# Editing a minibinder against a Pumilibacter phosphatase

The target is a low molecular weight phosphatase family protein from Pumilibacter.

Target sequence: MAKKRVESKPKKKIVFVCTGNTCRSPMAEFLFRYILSKKRKLSLYDVSSAGLSADEGSPITENAALALKKLGVSVRKKHFSKQLTEKAAQEADLIVCMTAAHASALRQFGAKVKSVGELTGGPDVPDPYGGDLNVYIKTAEYLMYACEDVFAAAQALSDCE

Starting minibinder: QEERRRRAAALLRRFLEFLERVNMSPEERREFRAFAERILRRGGEFEPRDFVRMIFFFSEFRELRELRREFGEIFFQ

Structure prediction before any mutation:
């Protein structure tokens, strides 16, 4: 061995997916980071979000940001939409899709692809686009509720390593 | 919605009853009780930050799993 080095375990990559990556999946990303931070587990995960059909470089929508603020979730990082690439999907350890249709579109990537409804036993995350702030708040509330089930799935990844 | 508030109030009363059985510090118990009682005084109306705080209570106490599921049914189905 040419040199002694203690390497930290690679972070588990968690990717939230919706269509455009300006509303649902960035809210999920920020909410999950917030939950992980409160659990003192943020450093164990690489949390990101992407879209199946994104106009890259778009900021999170105003109502999505306001909804997070109403929940008391601090948005400390700027978000710009990005397209989910095949490489990113292959490298992800868990892909959490807002709807079953999103998950179906990614079925080639196997069992690591889950929908929010699958994890919660509840509905898909409705698209808030075109709705008022209250619609975005209700969407963010469901995503916050779902984060506990996402965390359970993410923890299961660590147990296998 | 009045029916949702009624169901939420009933859930909070069960939460208060459960607090008497769960091992926790007297300080934590007082905090959780005061939180639930404030919402009950509002007829069971949750503000967005109350919702977040309730999610964290469920996360901390595994004994609340059944109440967490009912909470999800009240607000999301």
């Amino acid at each position: 061995m040419a040199k002694k080095r203690v390497e930290s375990k690679p972070k588990k990559k968690i990717v939230f997916v919706c269509t455009g990556n300006t509303c649902r999946s960035p809210m999920a990303e920020f909410l999950f980071r917030y939950i992980l931070s409160k659990k003192r587990k943020l450093s164990l995960y690489d949390v990101s979000s992407a879209g199946l059909s994104a106009d890259e470089g778009s900021p999170i929508t105003e109502n999505a940001a306001l909804a997070l603020k109403k929940l008391g979730v601090s948005v400390r990082k700027k978000h710009f939409s990005k397209q989910l690439t095949e490489k990113a999907a292959q490298e992800a350890d868990l892909i959490v899709c807002m709807t079953a249709a999103h998950a179906s579109a990614l079925r080639q990537f196997g069992a690591k692809v889950k929908s929010v409804g699958e994890l919660t036993g509840g509905p898909d995350v409705p698209d808030p686009y075109g709705g008022d702030l209250n619609v975005y708040i209700k969407t963010a509330e469901y995503l916050m509720y779902a984060c506990e089930d996402v965390f359970a799935a993410a923890q299961a990844l660590s147990d296998c390593e | 919605q009045e029916e949702r508030r009624r169901r939420a109030a009933a859930l909070l009363r069960r939460f208060l009853e459960f607090l008497e059985r769960v091992n926790m510090s007297p300080e934590e118990r007082r905090e959780f009780r005061a939180f639930a009682e404030r919402i009950l005084r509002r007829g069971g109306e949750f503000e967005p930050r109350d919702f977040v705080r309730m999610i964290f209570f469920f996360s901390e106490f595994r004994e609340l799993r059944e109440l967490r599921r009912e909470f999800g049914e009240i607000f999301f189905q």

All structures and binding changes here are computed by a structure prediction model, not measured.

## Arg68 to Phe

Can a ring replace the binder's Arg68? In the starting design, our first reference for comparison, this helix 4 residue forms a salt bridge with target Asp149, packs against Tyr145 and Glu148, and hydrogen bonds with Tyr145.

Result: The edit is predicted to weaken binding sharply, and the candidate has no reliable placement on the target. Phe probably lacks the charge and hydrogen bond donors this acidic patch favors.

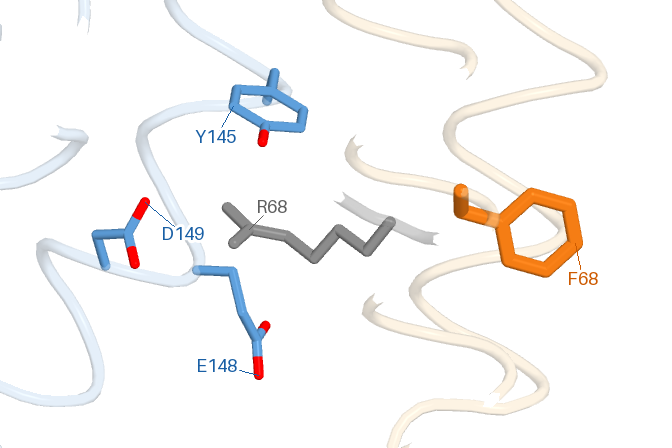
Arg68 to Phe, overlaid on the reference pose, with the old side chain gray, the new one orange and target Tyr145, Glu148 and Asp149 blue. Throughout, dashed lines are the polar contacts of just the one model drawn; some don't hold up in repeat predictions, and the text doesn't count them.

## Phe51 to Leu

What if the binder's Phe51 becomes Leu? From helix 3, its ring rests against target Glu141 and Tyr145.

Result: This is predicted to diminish binding greatly, leaving the binder's position uncertain. Leu may cover less surface than the ring while offering nothing to Glu141's charge.

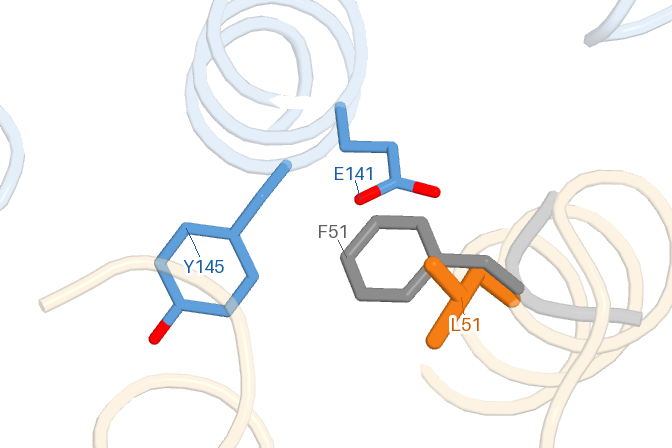
Phe51 to Leu, overlaid on the reference pose near target Glu141 and Tyr145.

## Phe51 to Pro and Phe71 to Tyr

How does the binder fare with Pro51 and Tyr71? Both original rings touch target Tyr145, and Phe51 also meets Glu141.

Result: Together the edits are predicted to weaken binding severely. No dependable complex emerges. Proline may distort helix 3, though its effect cannot be separated from that of the new hydroxyl at 71.

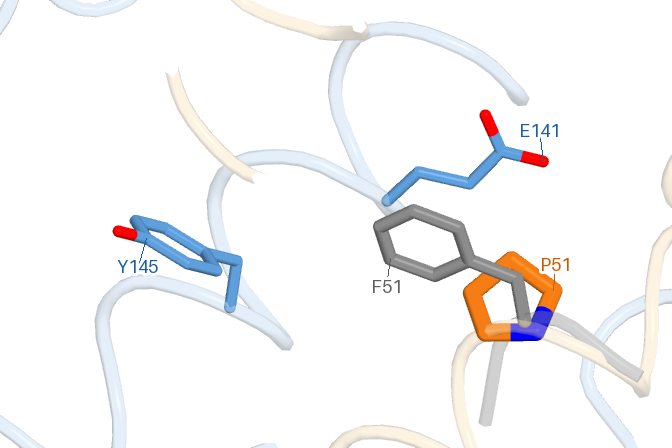
Phe51 to Pro beside target Glu141 and Tyr145.

## Met54 to Leu and Gly72 to Ala

What happens when the binder takes Leu54 and Ala72? Met54, in helix 3, has no consistent target contact, and Gly72, in helix 4, only grazes target Tyr145.

Result: The pair is predicted to diminish binding steeply, and the model cannot settle on a binding mode. The sparse original contacts do not explain so large a loss.

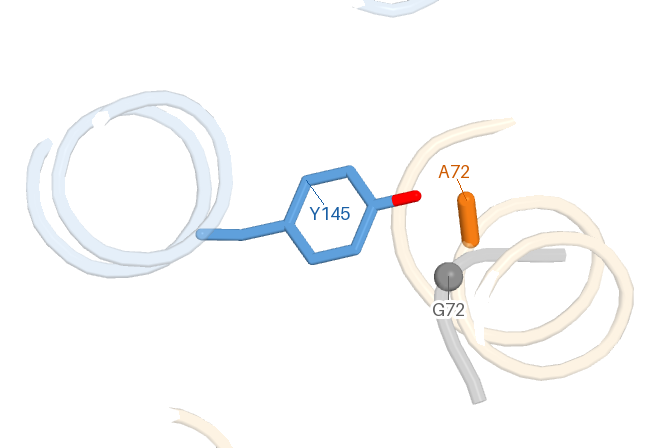
Gly72 to Ala near target Tyr145.

## Phe76 to Asp

Does an acid suit binder position 76? Phe76, in the loop at the chain's end, lies against target Glu141, Tyr142 and Tyr145.

Result: Asp is predicted to weaken binding drastically, with no trustworthy docking. It likely gives up the packing against the tyrosines while bringing negative charge near Glu141.

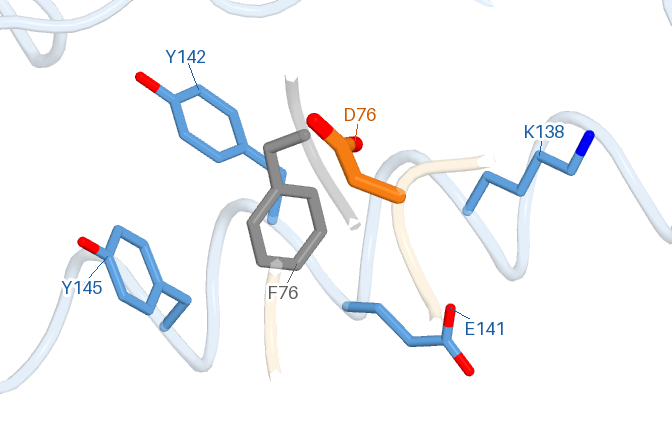
Phe76 to Asp with target Lys138, Glu141, Tyr142 and Tyr145.

## Phe51 to Tyr

What does a hydroxyl on the binder's Phe51 do? Tyr retains the ring that touches target Glu141 and Tyr145.

Result: Even this small addition is predicted to diminish binding heavily. The complex becomes too uncertain to read, and the old contacts offer no clear explanation.

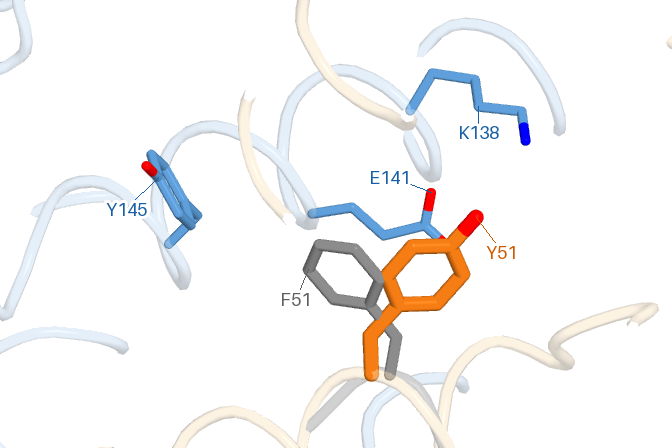
Phe51 to Tyr near target Lys138, Glu141 and Tyr145.

## Phe51 to Val and Arg68 to Trp

Can the binder trade a smaller residue at 51 for a bulkier one at 68? Phe51 contacts target Glu141 and Tyr145, while Arg68 engages Tyr145, Glu148 and Asp149.

Result: The combination is predicted to weaken binding by a wide margin, and its placement is unresolved. Val has little reach and Trp cannot form a salt bridge, so either could be responsible.

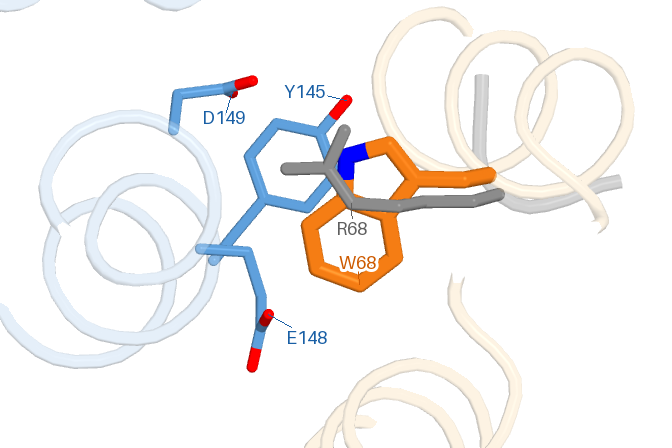
Arg68 to Trp beside target Tyr145, Glu148 and Asp149.

## Arg68 to Pro

How does Pro do at binder position 68? Arg68 pairs with target Asp149, and its hydrogen bonds to Tyr145 involve both chains' backbones.

Result: Pro is predicted to diminish binding sharply, yielding no credible complex. It has neither a charge nor a backbone NH, and it may also bend helix 4.

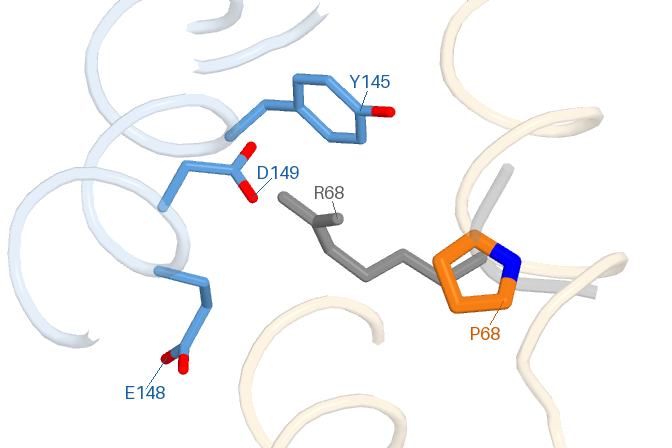
Arg68 to Pro with target Tyr145, Glu148 and Asp149.

## Phe51 to Lys

What about a positive charge at binder position 51? Phe51 presents an uncharged face to target Glu141 and Tyr145.

Result: Lys is predicted to boost binding, and this candidate becomes the reference. Lys51 leaves Tyr145 but both packs against Glu141 and forms a salt bridge with it. Its carbon chain seems to preserve some packing while its tip complements the acid. Elsewhere, binder Arg49 gains a hydrogen bond to the backbone of target Lys70, and binder Pro48 loses touch with Leu71.

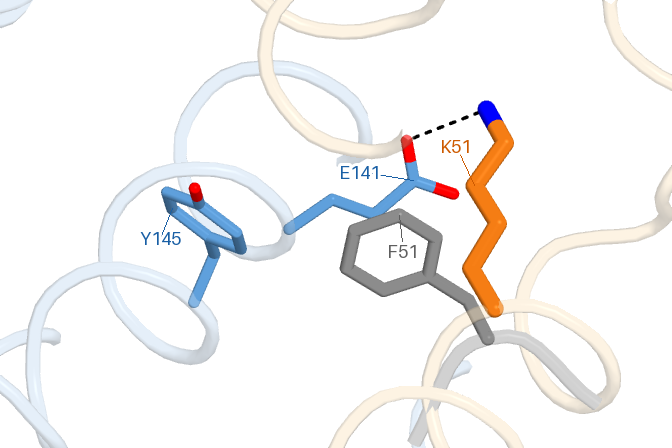
Phe51 to Lys beside target Glu141 and Tyr145.

## Lys51 to Arg and Arg62 to Asp

How do Arg51 and Asp62 work together in the binder? Lys51 packs and pairs with target Glu141, whereas Arg62 sits in a loop without a regular partner.

Result: These edits are predicted to weaken binding greatly. Arg51 keeps the salt bridge but not the packing, and Asp62 lands near the like charge of target Glu148. Binder Phe56 gains contact with target Met144, but the binder's Pro48, Arg49 and Ser59 lose their links to target Ile137, Lys70 and Lys39, respectively. Repulsion, poorer packing or both could be to blame.

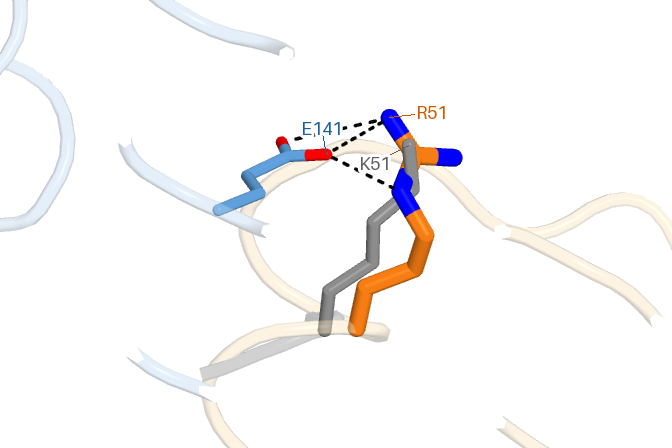
Lys51 to Arg next to target Glu141.

## Arg4 to Glu and Ser59 to Phe

What follows from giving the binder Glu4 and Phe59? In the reference, Arg4 in helix 1 has no lasting target contact, while Ser59 in helix 3 hydrogen bonds to target Lys39 and Glu148.

Result: The pair is predicted to strengthen binding, so both edits enter the reference. Glu4 stays clear of the target, and Phe59 packs against Ile35 and Glu148. Burying nonpolar surface may be worth more than serine's hydrogen bonds, although neither edit is tested alone.

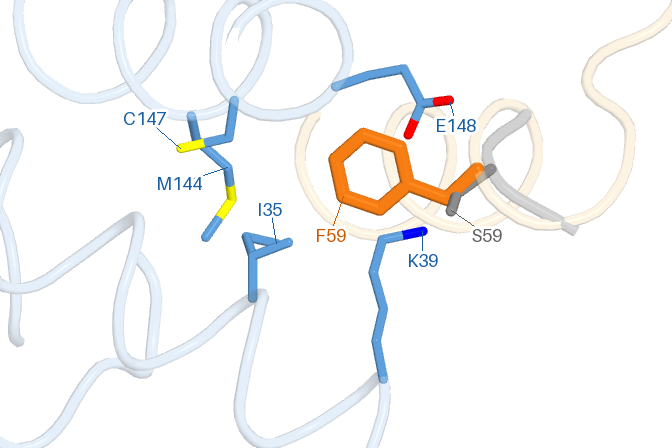
Ser59 to Phe among target Ile35, Lys39, Met144, Cys147 and Glu148.

## Pro48 to Tyr and Arg68 to Glu

Can the binder accommodate Tyr48 and Glu68? Pro48, in helix 3, nestles against target Lys70 and Ile137, and Arg68 holds Tyr145, Glu148 and Asp149.

Result: This candidate is predicted to diminish binding severely, and it docks with little certainty. Glu68 would face acidic neighbors, and Tyr48 may crowd its site, but their shares are unknown.

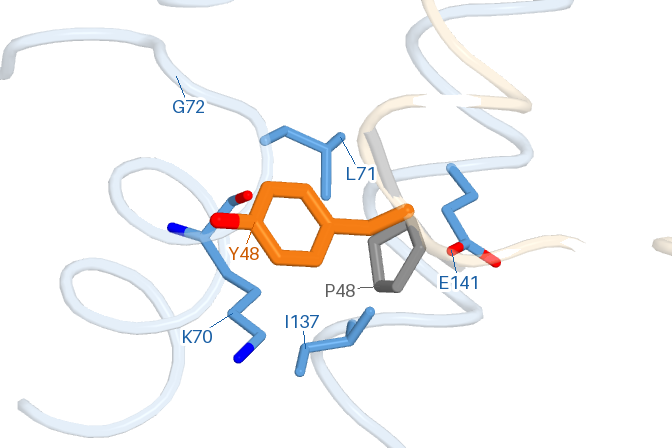
Pro48 to Tyr, overlaid on the reference pose near target Lys70, Leu71 and Ile137.

## Pro48 to Phe and Lys51 to Ser

What if the binder has Phe48 and Ser51? Pro48 touches target Lys70 and Ile137. Lys51 packs and pairs with Glu141, though it also lies near the positive Lys138.

Result: The edits are predicted to weaken binding steeply, with no well-defined complex. Ser cannot supply the salt bridge, and a large ring at 48 may again fit poorly.

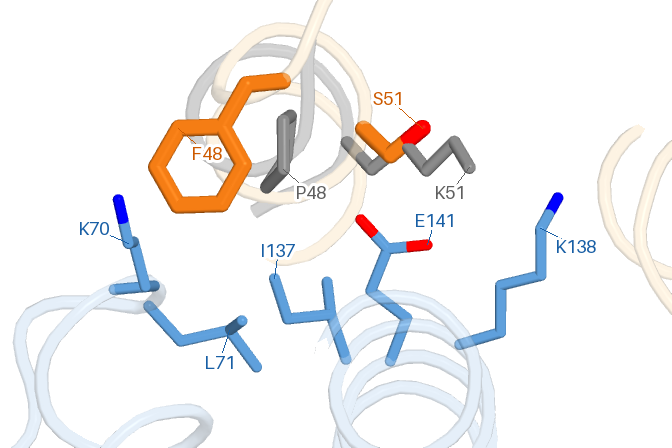
Pro48 to Phe and Lys51 to Ser with target Lys70, Leu71, Ile137, Lys138 and Glu141.

## Ala10 to Glu and Met24 to Leu

Do edits away from the interface matter? The binder's Ala10, in helix 1, and Met24, in a loop, have no persistent target contacts.

Result: Glu10 and Leu24 together are predicted to boost binding, and both carry forward into the reference. Neither picks up a target partner, so contacts do not account for the gain. An effect on the binder's own fold is possible.

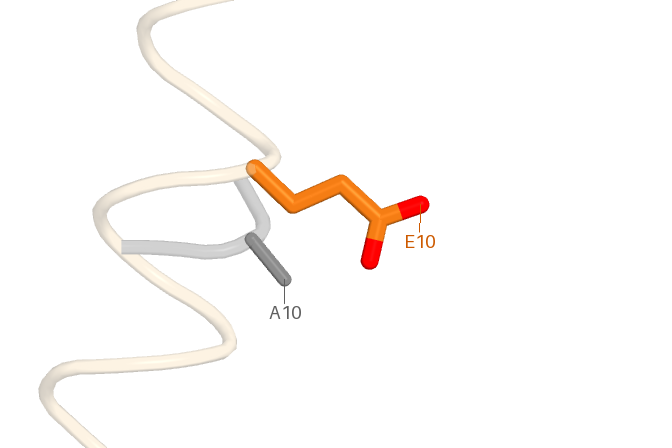
Ala10 to Glu, with no target residue close enough to draw.

## Val52 to Met and Phe76 to Asn

How do Met52 and Asn76 affect the binder? Val52, in helix 3, fits against target Leu71 and Met144, and Phe76 covers Glu141, Tyr142 and Tyr145.

Result: Jointly they are predicted to diminish binding drastically, leaving no convincing arrangement of the chains. Like Asp earlier, Asn removes the ring at 76, but the longer Met52 could also contribute.

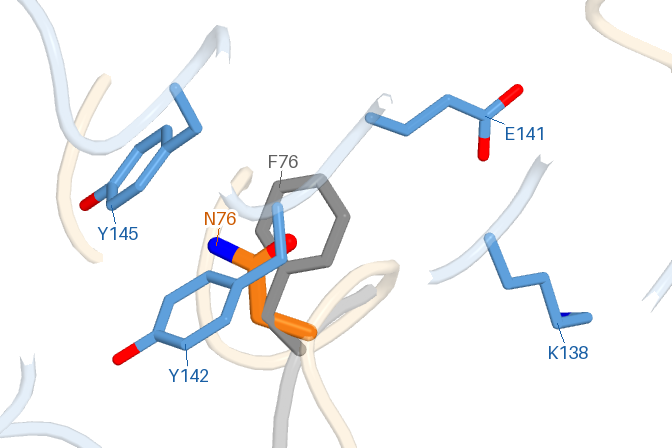
Phe76 to Asn near target Lys138, Glu141, Tyr142 and Tyr145.

## Arg62 to Pro

Does proline suit the binder's loop at 62? Arg62 holds no target residue consistently.

Result: The edit is predicted to weaken binding. Pro62 makes no stable contact either, so the cause is unclear. It may constrain the loop or remove a useful positive charge in the vicinity of target Glu148.

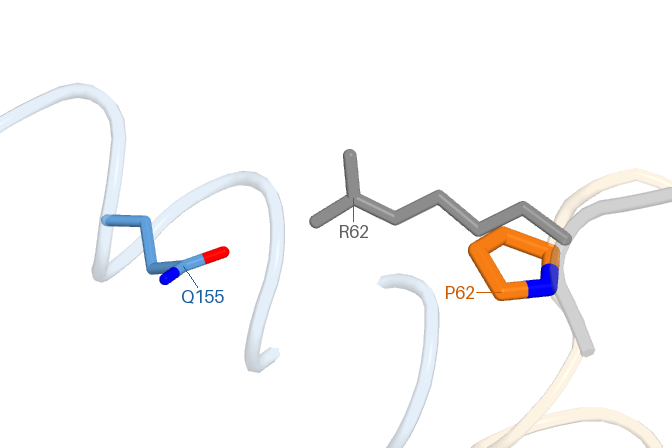
Arg62 to Pro near target Gln155.

## Phe56 to Met

What does a flexible chain do in place of the binder's Phe56? This helix 3 ring packs against target Tyr34, Ile35 and Lys38.

Result: Met is predicted to strengthen binding, making this the new reference. Met56 keeps Ile35 and Lys38 but lets go of Tyr34, and binder Lys51 is no longer close to target Lys138. The slimmer side chain may let the helix seat more comfortably.

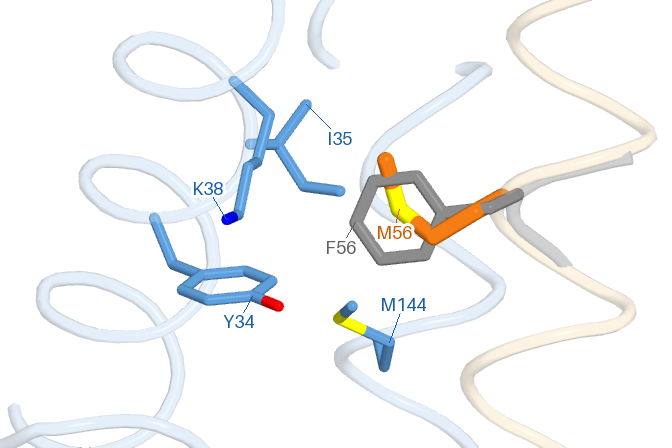
Phe56 to Met with target Tyr34, Ile35, Lys38 and Met144.

## Lys51 to Tyr

How does Tyr at binder position 51 fare in this updated design? Lys51 provides both packing and a salt bridge to target Glu141.

Result: Tyr is predicted to diminish binding, though this time the complex remains readable. It packs against Glu141 without the salt bridge. Binder Pro48 regains target Leu71, but binder Arg49 loses its hydrogen bonds to the backbones of target Lys69 and Lys70. These polar losses probably outweigh the added packing.

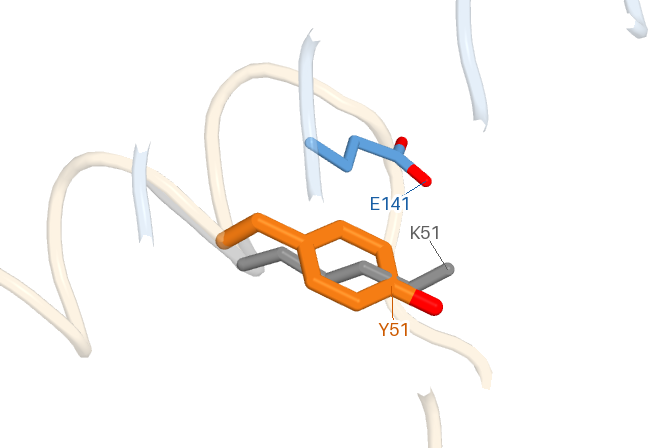
Lys51 to Tyr next to target Glu141.

## Val52 to Asn and Phe58 to Val

What do Asn52 and Val58 do in the binder's helix 3? Val52 sits against target Leu71 and Met144, while Phe58 just brushes Glu148.

Result: The pair is predicted to weaken binding heavily, and no reliable complex forms in the model. A polar amide likely suits that greasy patch poorly, though shrinking Phe58 might also disturb the binder's fold.

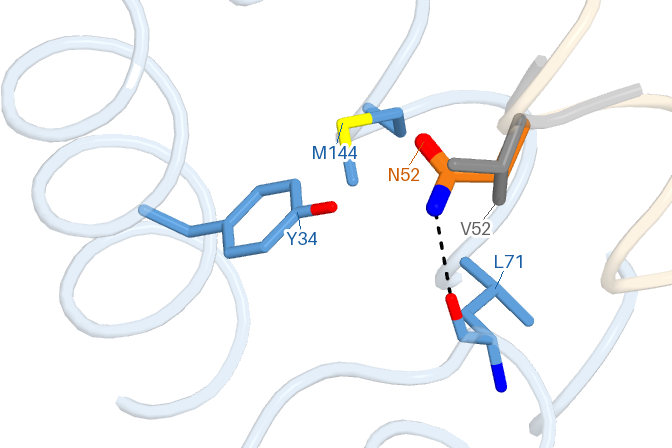
Val52 to Asn near target Tyr34, Leu71 and Met144.

## The final design

The best design is the candidate that introduced Met56. It also carries Glu4, Glu10, Leu24, Lys51 and Phe59. Its modelled interface is confident, and it is predicted to bind far more strongly than the starting design.

Final sequence: QEEERRRAAELLRRFLEFLERVNLSPEERREFRAFAERILRRGGEFEPRDKVRMIMFFFEFRELRELRREFGEIFFQ

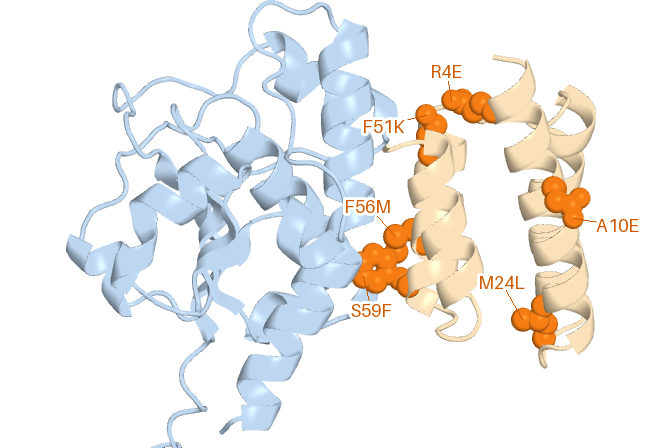
The final complex, with the target pale blue, the binder pale orange and side chains that differ from the start as orange spheres.

## What this target wants

The predictions favor nonpolar packing flanked by positive charges that meet the target's acids. On the binder, Lys51 packs and pairs with target Glu141, and Arg68 forms salt bridges with Glu148 and Asp149 while hydrogen bonding to Tyr145. Binder Arg49 adds hydrogen bonds to the backbones of target Lys69 and Lys70.

Target Tyr145 is the hub of the packing, touched by the binder's Ile55, Arg68, Phe71 and Phe76. Along binder helix 3, the predictions favor compact Pro48 against target Ile137, Val52 against Leu71 and Met144, and flexible Met56 against Ile35 and Lys38. Binder Phe59 finishes with its ring against target Ile35, Lys39, Cys147, Glu148 and Phe151.

The predictions argue against replacing the binder's Arg68, trading Lys51 for an uncharged residue, putting a small polar side chain at 76, or placing proline at 62. Large rings at 48, Met or Asn at 52, and an acid at 62 also look unfavorable, though each appears only alongside another edit.